The target is a bacterial glycosyltransferase family 2 protein, or possibly one domain of it. The site was a largely helical surface with flanking loops, where aromatic side chains lay among many charged ones. The binder was a 116-residue nanobody.

Target sequence: MKTLTIFTPSYNRAYCLHKCYESLCKQSYKDFDWLIIDDGSTDNTKELVEKWCTRNNGFSIRYIYKNNGGLHTAYNAAIENIETELSMCIDSDDYVPDDGVEKILKFWHKYGSDEYAGIVGLD

Starting nanobody: EVQLVESGGGLVQAGGSLRLFCAASGFTLSDDSVAWLRQAPGKRREWVALIYESDEPDYADSVKDRFTISRDNAKNTVSLQMNSLKPEDTAIYFCARYGDDDKDLWGQGTQVTVSS

The predicted pose of the binder on its target:
């Protein structure tokens, strides 16, 4: 099991979601998986994500479609589907710096404890 | 200052071809991912073709094998060759640049109309 789940709520973001994908592909450290919660998209988001799932990315991609309910419902769906020690939200129109996962995991290993799971943000 | 400008749109009969260009001024495209998007009347914007930073392309299934995205670093452009055009391809076509500098840029769009 990976240490980190990066999750991304998405609604009609096929036009920009690849920025996030490319940033994850460039991570120096791949101890994470990516969870995309599609909050009811009507564009071709699903098709785009499915193309990435056929690639050897060094991390797995999970895609969960749900009827549109707004950002809070997508967050709840993500949390219900995360089993990793850490989770982090990345917006569908954003990206992770090349060493972002490495920095998060170094911080967690230095300061983390068995008493809690965490959600962290990078910007 | 910095901008993207699309060109090459027009009216064409079904089965015809067009080549769209996305030209950057004020910055260099060579290390950026670029997407061609389209929006038909009454529909949401959809991605059509992507050229990743690695120069690998991806295409929507609706245009695969008919459209080709390519980068020309000498001209600071990305182009979309569109062959075997169908009336369903009628839309405003936009290029979008995604760089490491937190500034996503979009052009104004170029109209493509495919008559039956």

Numbering runs sequentially along each chain and follows no antibody scheme. All structures and binding changes here came from a computational model assessing predicted interfaces, and none was measured. Each mutant was made from, and compared with, the best design up to that point, called the parent sequence.

## Mutant 1: Y98D and G99T

Replacing Y with D at position 98 and G with T at position 99, in the binder's CDR3, was predicted to strongly disfavor binding. Y98 had rested against target C16 and H18 and hydrogen-bonded to the backbone of Y15, whereas the aspartate touched only K19. T99 gained a backbone hydrogen bond to K19, but binder D104 lost its salt bridge to that lysine. Giving up a broad ring for a small charged group plausibly cost more than the new bond returned, though neither replacement was tested alone.

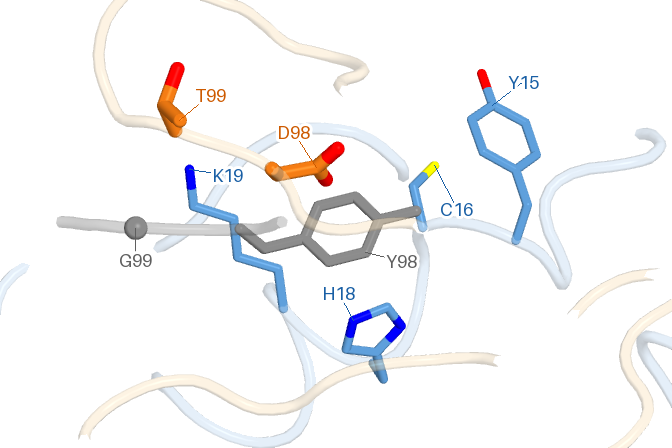
Y98D and G99T near target Y15, C16, H18 and K19, with old side chains in gray, new ones in orange and target residues in blue. Each close-up shows one of several predicted models, with close polar atoms joined by dashes; the text goes by what most predictions agree on, which may be fewer bonds.

## Mutant 2: L50H and D58V

Applied to the parent sequence, L to H at position 50 with D to V at position 58 weighed heavily against predicted binding. The model could not place the mutant reliably on the target. In the parent, these CDR2 residues had supplied a nonpolar contact with target H18 and a salt bridge to target R55, respectively. Histidine is more polar than leucine and valine has no charge, so either could have been responsible.

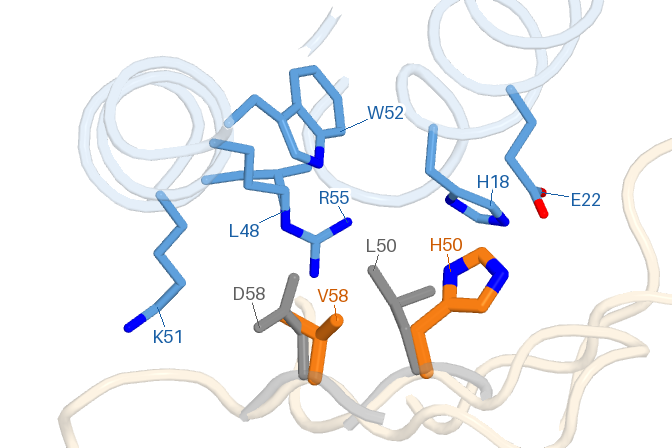
L50H and D58V, laid onto the earlier pose, near target H18, L48 and R55.

## Mutant 3: Y98I and D100R

In the computational screen, Y to I at position 98 with D to R at position 100 was predicted to strengthen binding. I98 gave up the tyrosine's hydrogen bond but lay against target Y15, C16, H18 and K19, suggesting that nonpolar fit mattered more here. R100 traded a salt bridge with target K26 for one with target D98, although its positive charge now sat near K26. Binder L50 also reached target L48. The credit could not be divided, and both replacements entered the parent sequence.

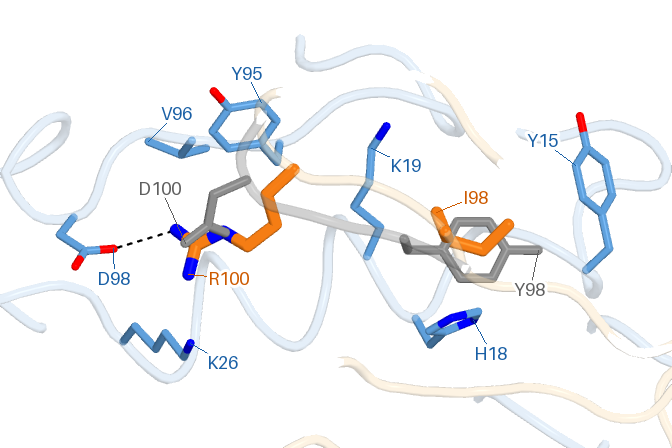
Y98I and D100R among target Y15, H18, K19, K26 and D98.

## Mutant 4: L50N

The expected effect on affinity of L to N at position 50 was severely detrimental. The leucine had nestled against target H18 and L48, and with asparagine no dependable binding arrangement emerged. The two side chains are of similar size, so this patch probably needed a hydrocarbon surface that an amide could not supply.

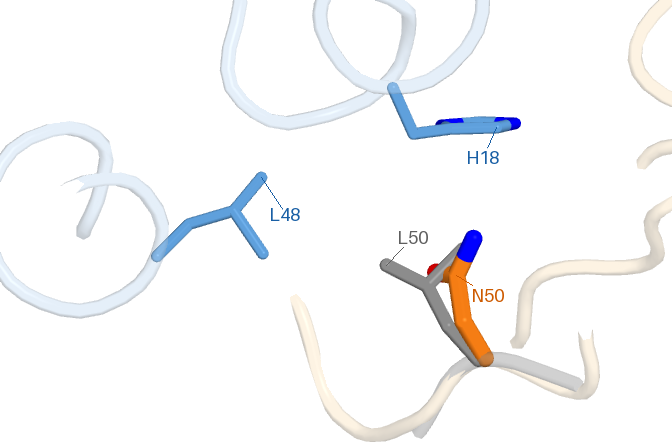
L50N, laid onto the earlier pose, beside target H18 and L48.

## Mutant 5: D104N

Replacing D with N at position 104, in CDR3, was predicted to greatly disfavor binding, and the mutant's position on the target became uncertain. The contacts did not explain this, since D104 had no consistent partner in this parent. Its charge may have helped shape the loop or complemented nearby target K19.

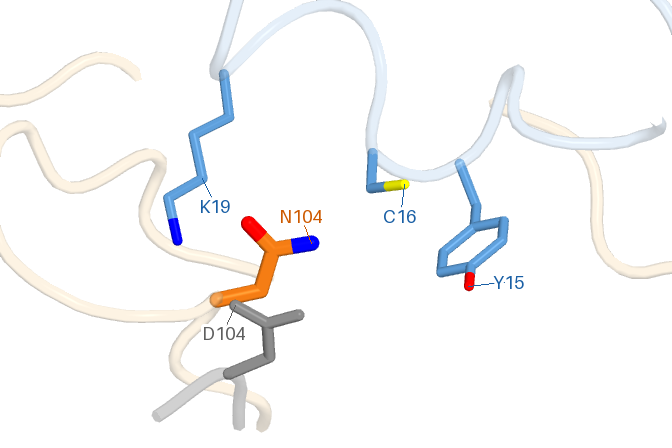
D104N near target Y15, C16 and K19.

## Mutant 6: Y52K and Y59E

In the parent sequence, Y to K at position 52 with Y to E at position 59 sharply reduced predicted binding. No trustworthy complex was obtained. In CDR2, Y52 had lain against target Y21, E22 and R55 while hydrogen-bonding to W52, and Y59 had used its backbone to bond to target K51. Lysine lacks the flat ring and would bring positive charge toward R55, making it a likely, though unproven, cause.

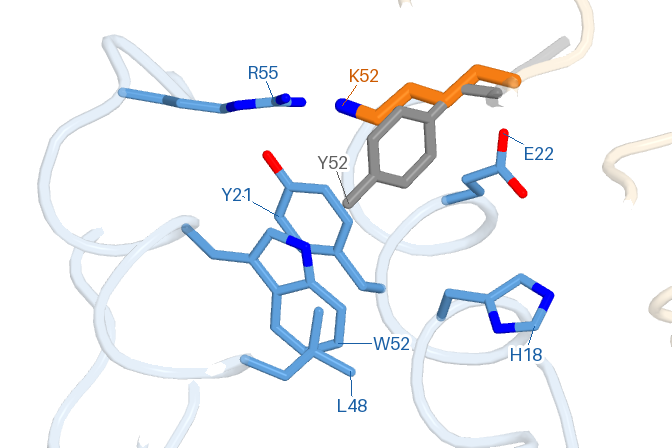
Y52K, laid onto the earlier pose, near target Y21, E22, W52 and R55.

## Mutant 7: Y52H and I98L

The screen predicted that Y to H at position 52 with I to L at position 98 would weaken binding substantially. Mild as both replacements looked, the model found no convincing fit. Histidine keeps a ring but may have been too short to reach target W52, while leucine branches differently from isoleucine and may have sat poorly along target Y15, C16, H18 and K19.

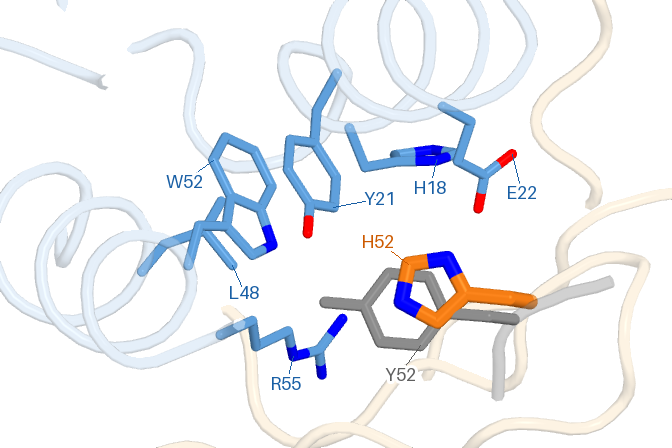
Y52H near target Y21, E22, W52 and R55.

## Mutant 8: S33H and L50S

For predicted affinity, S to H at position 33 with L to S at position 50 was highly detrimental, leaving the binding geometry unresolved. S33, in CDR1, had hydrogen-bonded to target E22, and histidine may have crowded that spot. Serine at position 50 removed most of the surface that had met target H18 and L48. The result agreed with the other polar replacements of L50, without isolating that position.

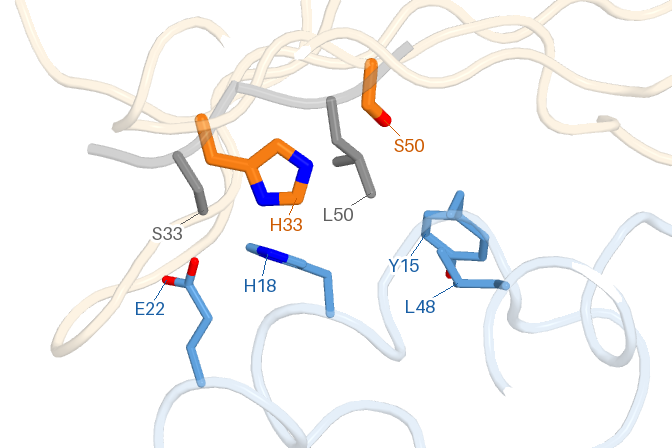
S33H and L50S near target H18, E22 and L48.

## Mutant 9: E53Q

Replacing E with Q at position 53, in CDR2, was predicted to favor binding. The glutamate had formed a salt bridge with target K26, but its backbone hydrogen bond to target E22 held it close to another negative charge. Glutamine kept that backbone bond, settled against E22 and still hydrogen-bonded to K26. Relief of the repulsion apparently outweighed the lost salt bridge, and Q53 was carried forward.

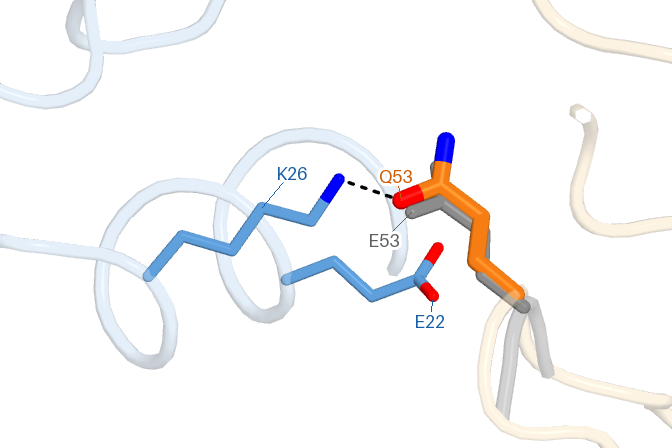
E53Q beside target E22 and K26.

## Mutant 10: A35V and E56D

Applied to the parent sequence, A to V at position 35 with E to D at position 56 improved predicted binding. In CDR1, the alanine had only grazed target H18, and the larger valine made firm contact. In CDR2, the shorter D56 merely brushed target R55, with which E56 had formed a salt bridge. Better filling beside H18 was the more obvious explanation, but the replacements were only tested together, and both were kept.

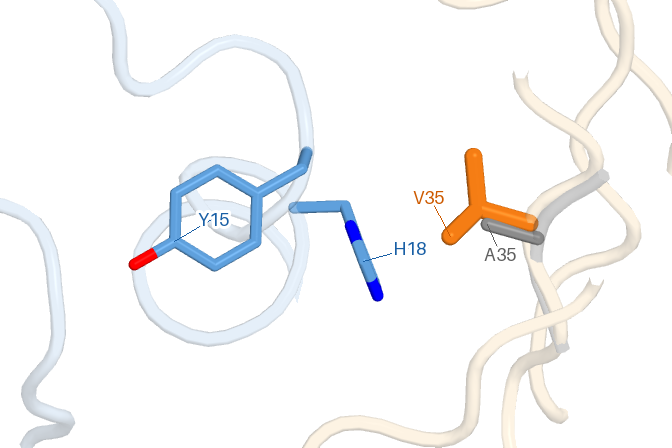
A35V near target Y15 and H18.

## Mutant 11: P57N

In the screen, P to N at position 57 was predicted to leave binding essentially unchanged. This CDR2 residue hydrogen-bonded to target R55 through its backbone, which asparagine did too. Binder D56 gained a salt bridge to R55 while binder Y52 lost contact with it, changes that may have offset each other. The parent kept its proline.

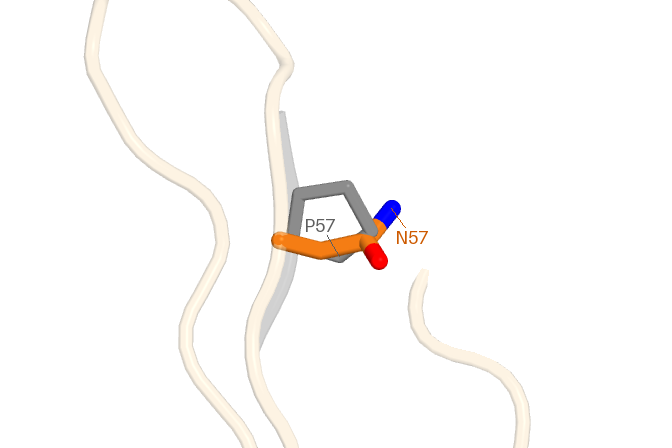
P57N, with no target residue close enough to be drawn.

## Mutant 12: D58F and D101Q

The computed effect on affinity of D to F at position 58 with D to Q at position 101 was strongly detrimental. The model could not settle on a complex. D58 had lain against target K51 and paired with R55, while D101 in CDR3 had hydrogen-bonded to target Y95. Phenylalanine put uncharged bulk where an acid had complemented basic residues, a plausible liability, though the loss of D101 could also have contributed.

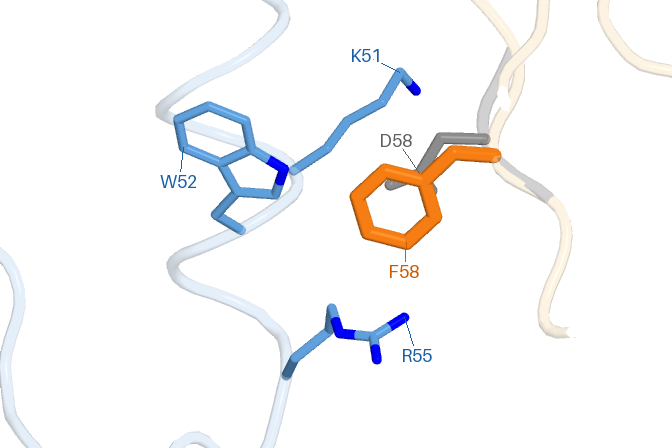
D58F near target K51, W52 and R55.

## Mutant 13: Y59F and D104W

Replacing Y with F at position 59 and D with W at position 104 was predicted to disfavor binding by a wide margin, with no reliable placement of the binder. Phenylalanine should have been able to keep the backbone bond from position 59 to target K51. D104 had only skimmed target Y15, so the contacts explained little. Given the asparagine result, loss of the aspartate was the stronger suspect, perhaps compounded by tryptophan's bulk.

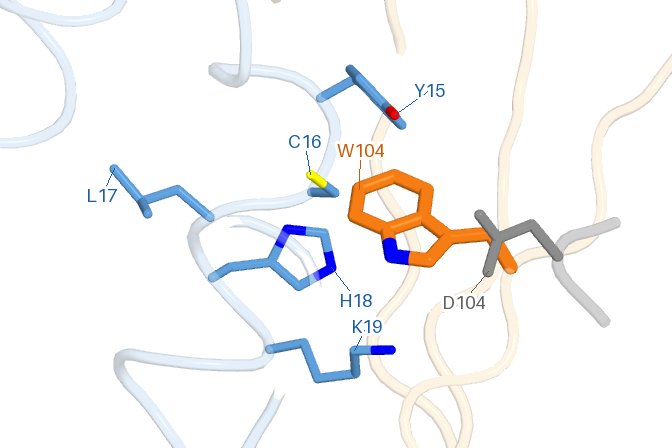
D104W, laid onto the earlier pose, near target Y15, C16 and K19.

## Mutant 14: R100I

Introduced into the parent sequence, R to I at position 100 lowered predicted binding. In this parent the arginine leaned on target Y95. Isoleucine kept that contact and added one with K19, and binder S33 gained a hydrogen bond to target H18, but binder G99 lost its backbone bond to K19. The branched side chain may have shifted CDR3, or the positive charge may have been useful near target D98. R100 stayed.

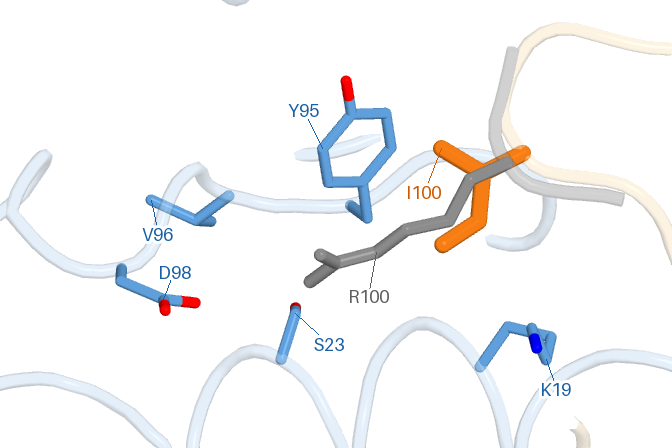
R100I near target K19, Y95 and D98.

## Mutant 15: Y52R and R100L

The screen predicted much weaker binding for Y to R at position 52 with R to L at position 100, and gave no credible docking arrangement. Arginine replaced the ring that had bridged target Y21, E22, W52 and R55, and may have repelled R55. Leucine replaced the arginine beside target Y95, where another aliphatic residue had already fared worse, so both changes could have hurt.

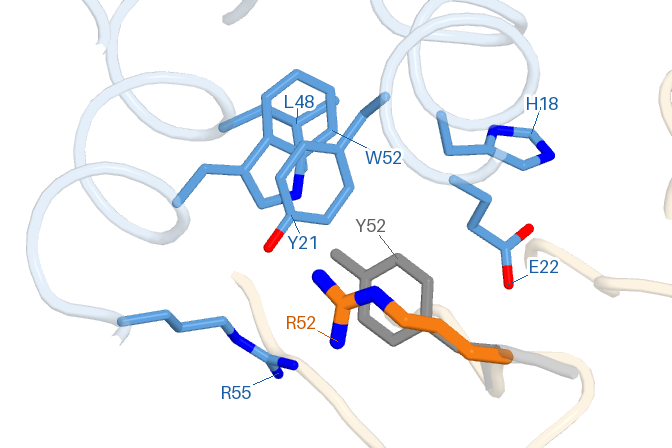
Y52R, laid onto the earlier pose, near target Y21, E22, W52 and R55.

## Mutant 16: Y52L and Y59D

The expected effect on affinity of Y to L at position 52 with Y to D at position 59 was very unfavorable, and the binder's orientation was left in doubt. Leucine offered nonpolar bulk but could not reproduce the hydrogen bond to target W52. Aspartate removed the ring from the residue whose backbone had held target K51. Every mutant lacking Y52 had fared badly, although each also carried another replacement.

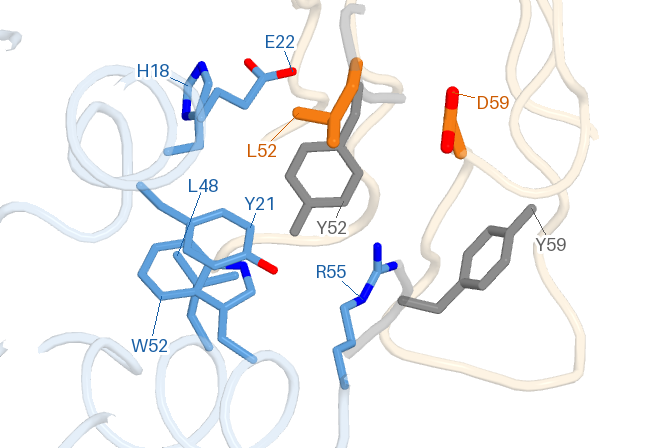
Y52L and Y59D, laid onto the earlier pose, near target Y21, E22, W52 and R55.

## Mutant 17: S33A

Replacing S with A at position 33 had a roughly neutral influence on predicted binding. The hydrogen bond to target E22 disappeared, and alanine made only glancing contact with H18 and E22. That bond therefore seemed to contribute little, and the parent retained serine.

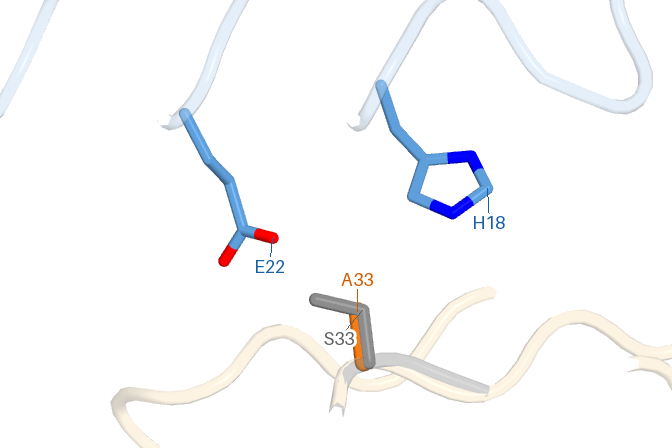
S33A near target H18 and E22.

## The resulting design

The best design was mutant 10, which carried A35V, E53Q, E56D, Y98I and D100R. Its predicted binding was far better than that of the starting nanobody, and its interface was modelled with confidence.

Final sequence: EVQLVESGGGLVQAGGSLRLFCAASGFTLSDDSVVWLRQAPGKRREWVALIYQSDDPDYADSVKDRFTISRDNAKNTVSLQMNSLKPEDTAIYFCARIGRDDKDLWGQGTQVTVSS

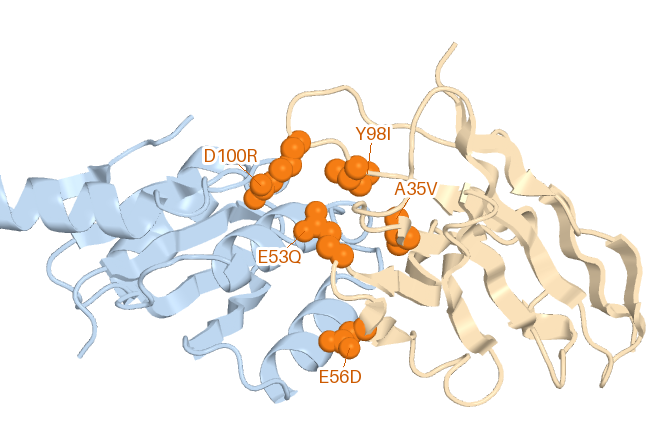
The whole final complex, with the target in pale blue, the binder in pale orange and side chains that differ from the start as orange spheres.

## What the target wants

The predictions favored a nonpolar center around target H18, made by binder V35, L50 and I98, with I98 also covering Y15, C16 and K19. L50 had the most direct support, and every mutant with a polar residue there fared badly. Alongside it, they favored tyrosine at position 52, offering a ring to target Y21, E22 and R55 and a hydrogen bond to W52.

The framework also carried part of the interface, though it was never varied. Binder L37 and W106 met target Y15, R44 bonded to T42, W47 lay across N44, E47, L48 and K51, and D61 paired with K51.

Around the edge, the predictions favored neutral glutamine at binder position 53, between target E22 and K26, and arginine over isoleucine at position 100, beside Y95. They also favored keeping D104, despite its sparse contacts, and, on evidence from paired replacements only, D58, Y59 and D101. Positions 33 and 57 tolerated alanine and asparagine, respectively. On these predictions, the things to avoid were polar groups in the nonpolar center, loss of the Y52 ring and hydroxyl, an acid next to target E22, and removal of the aspartates at positions 58 and 104.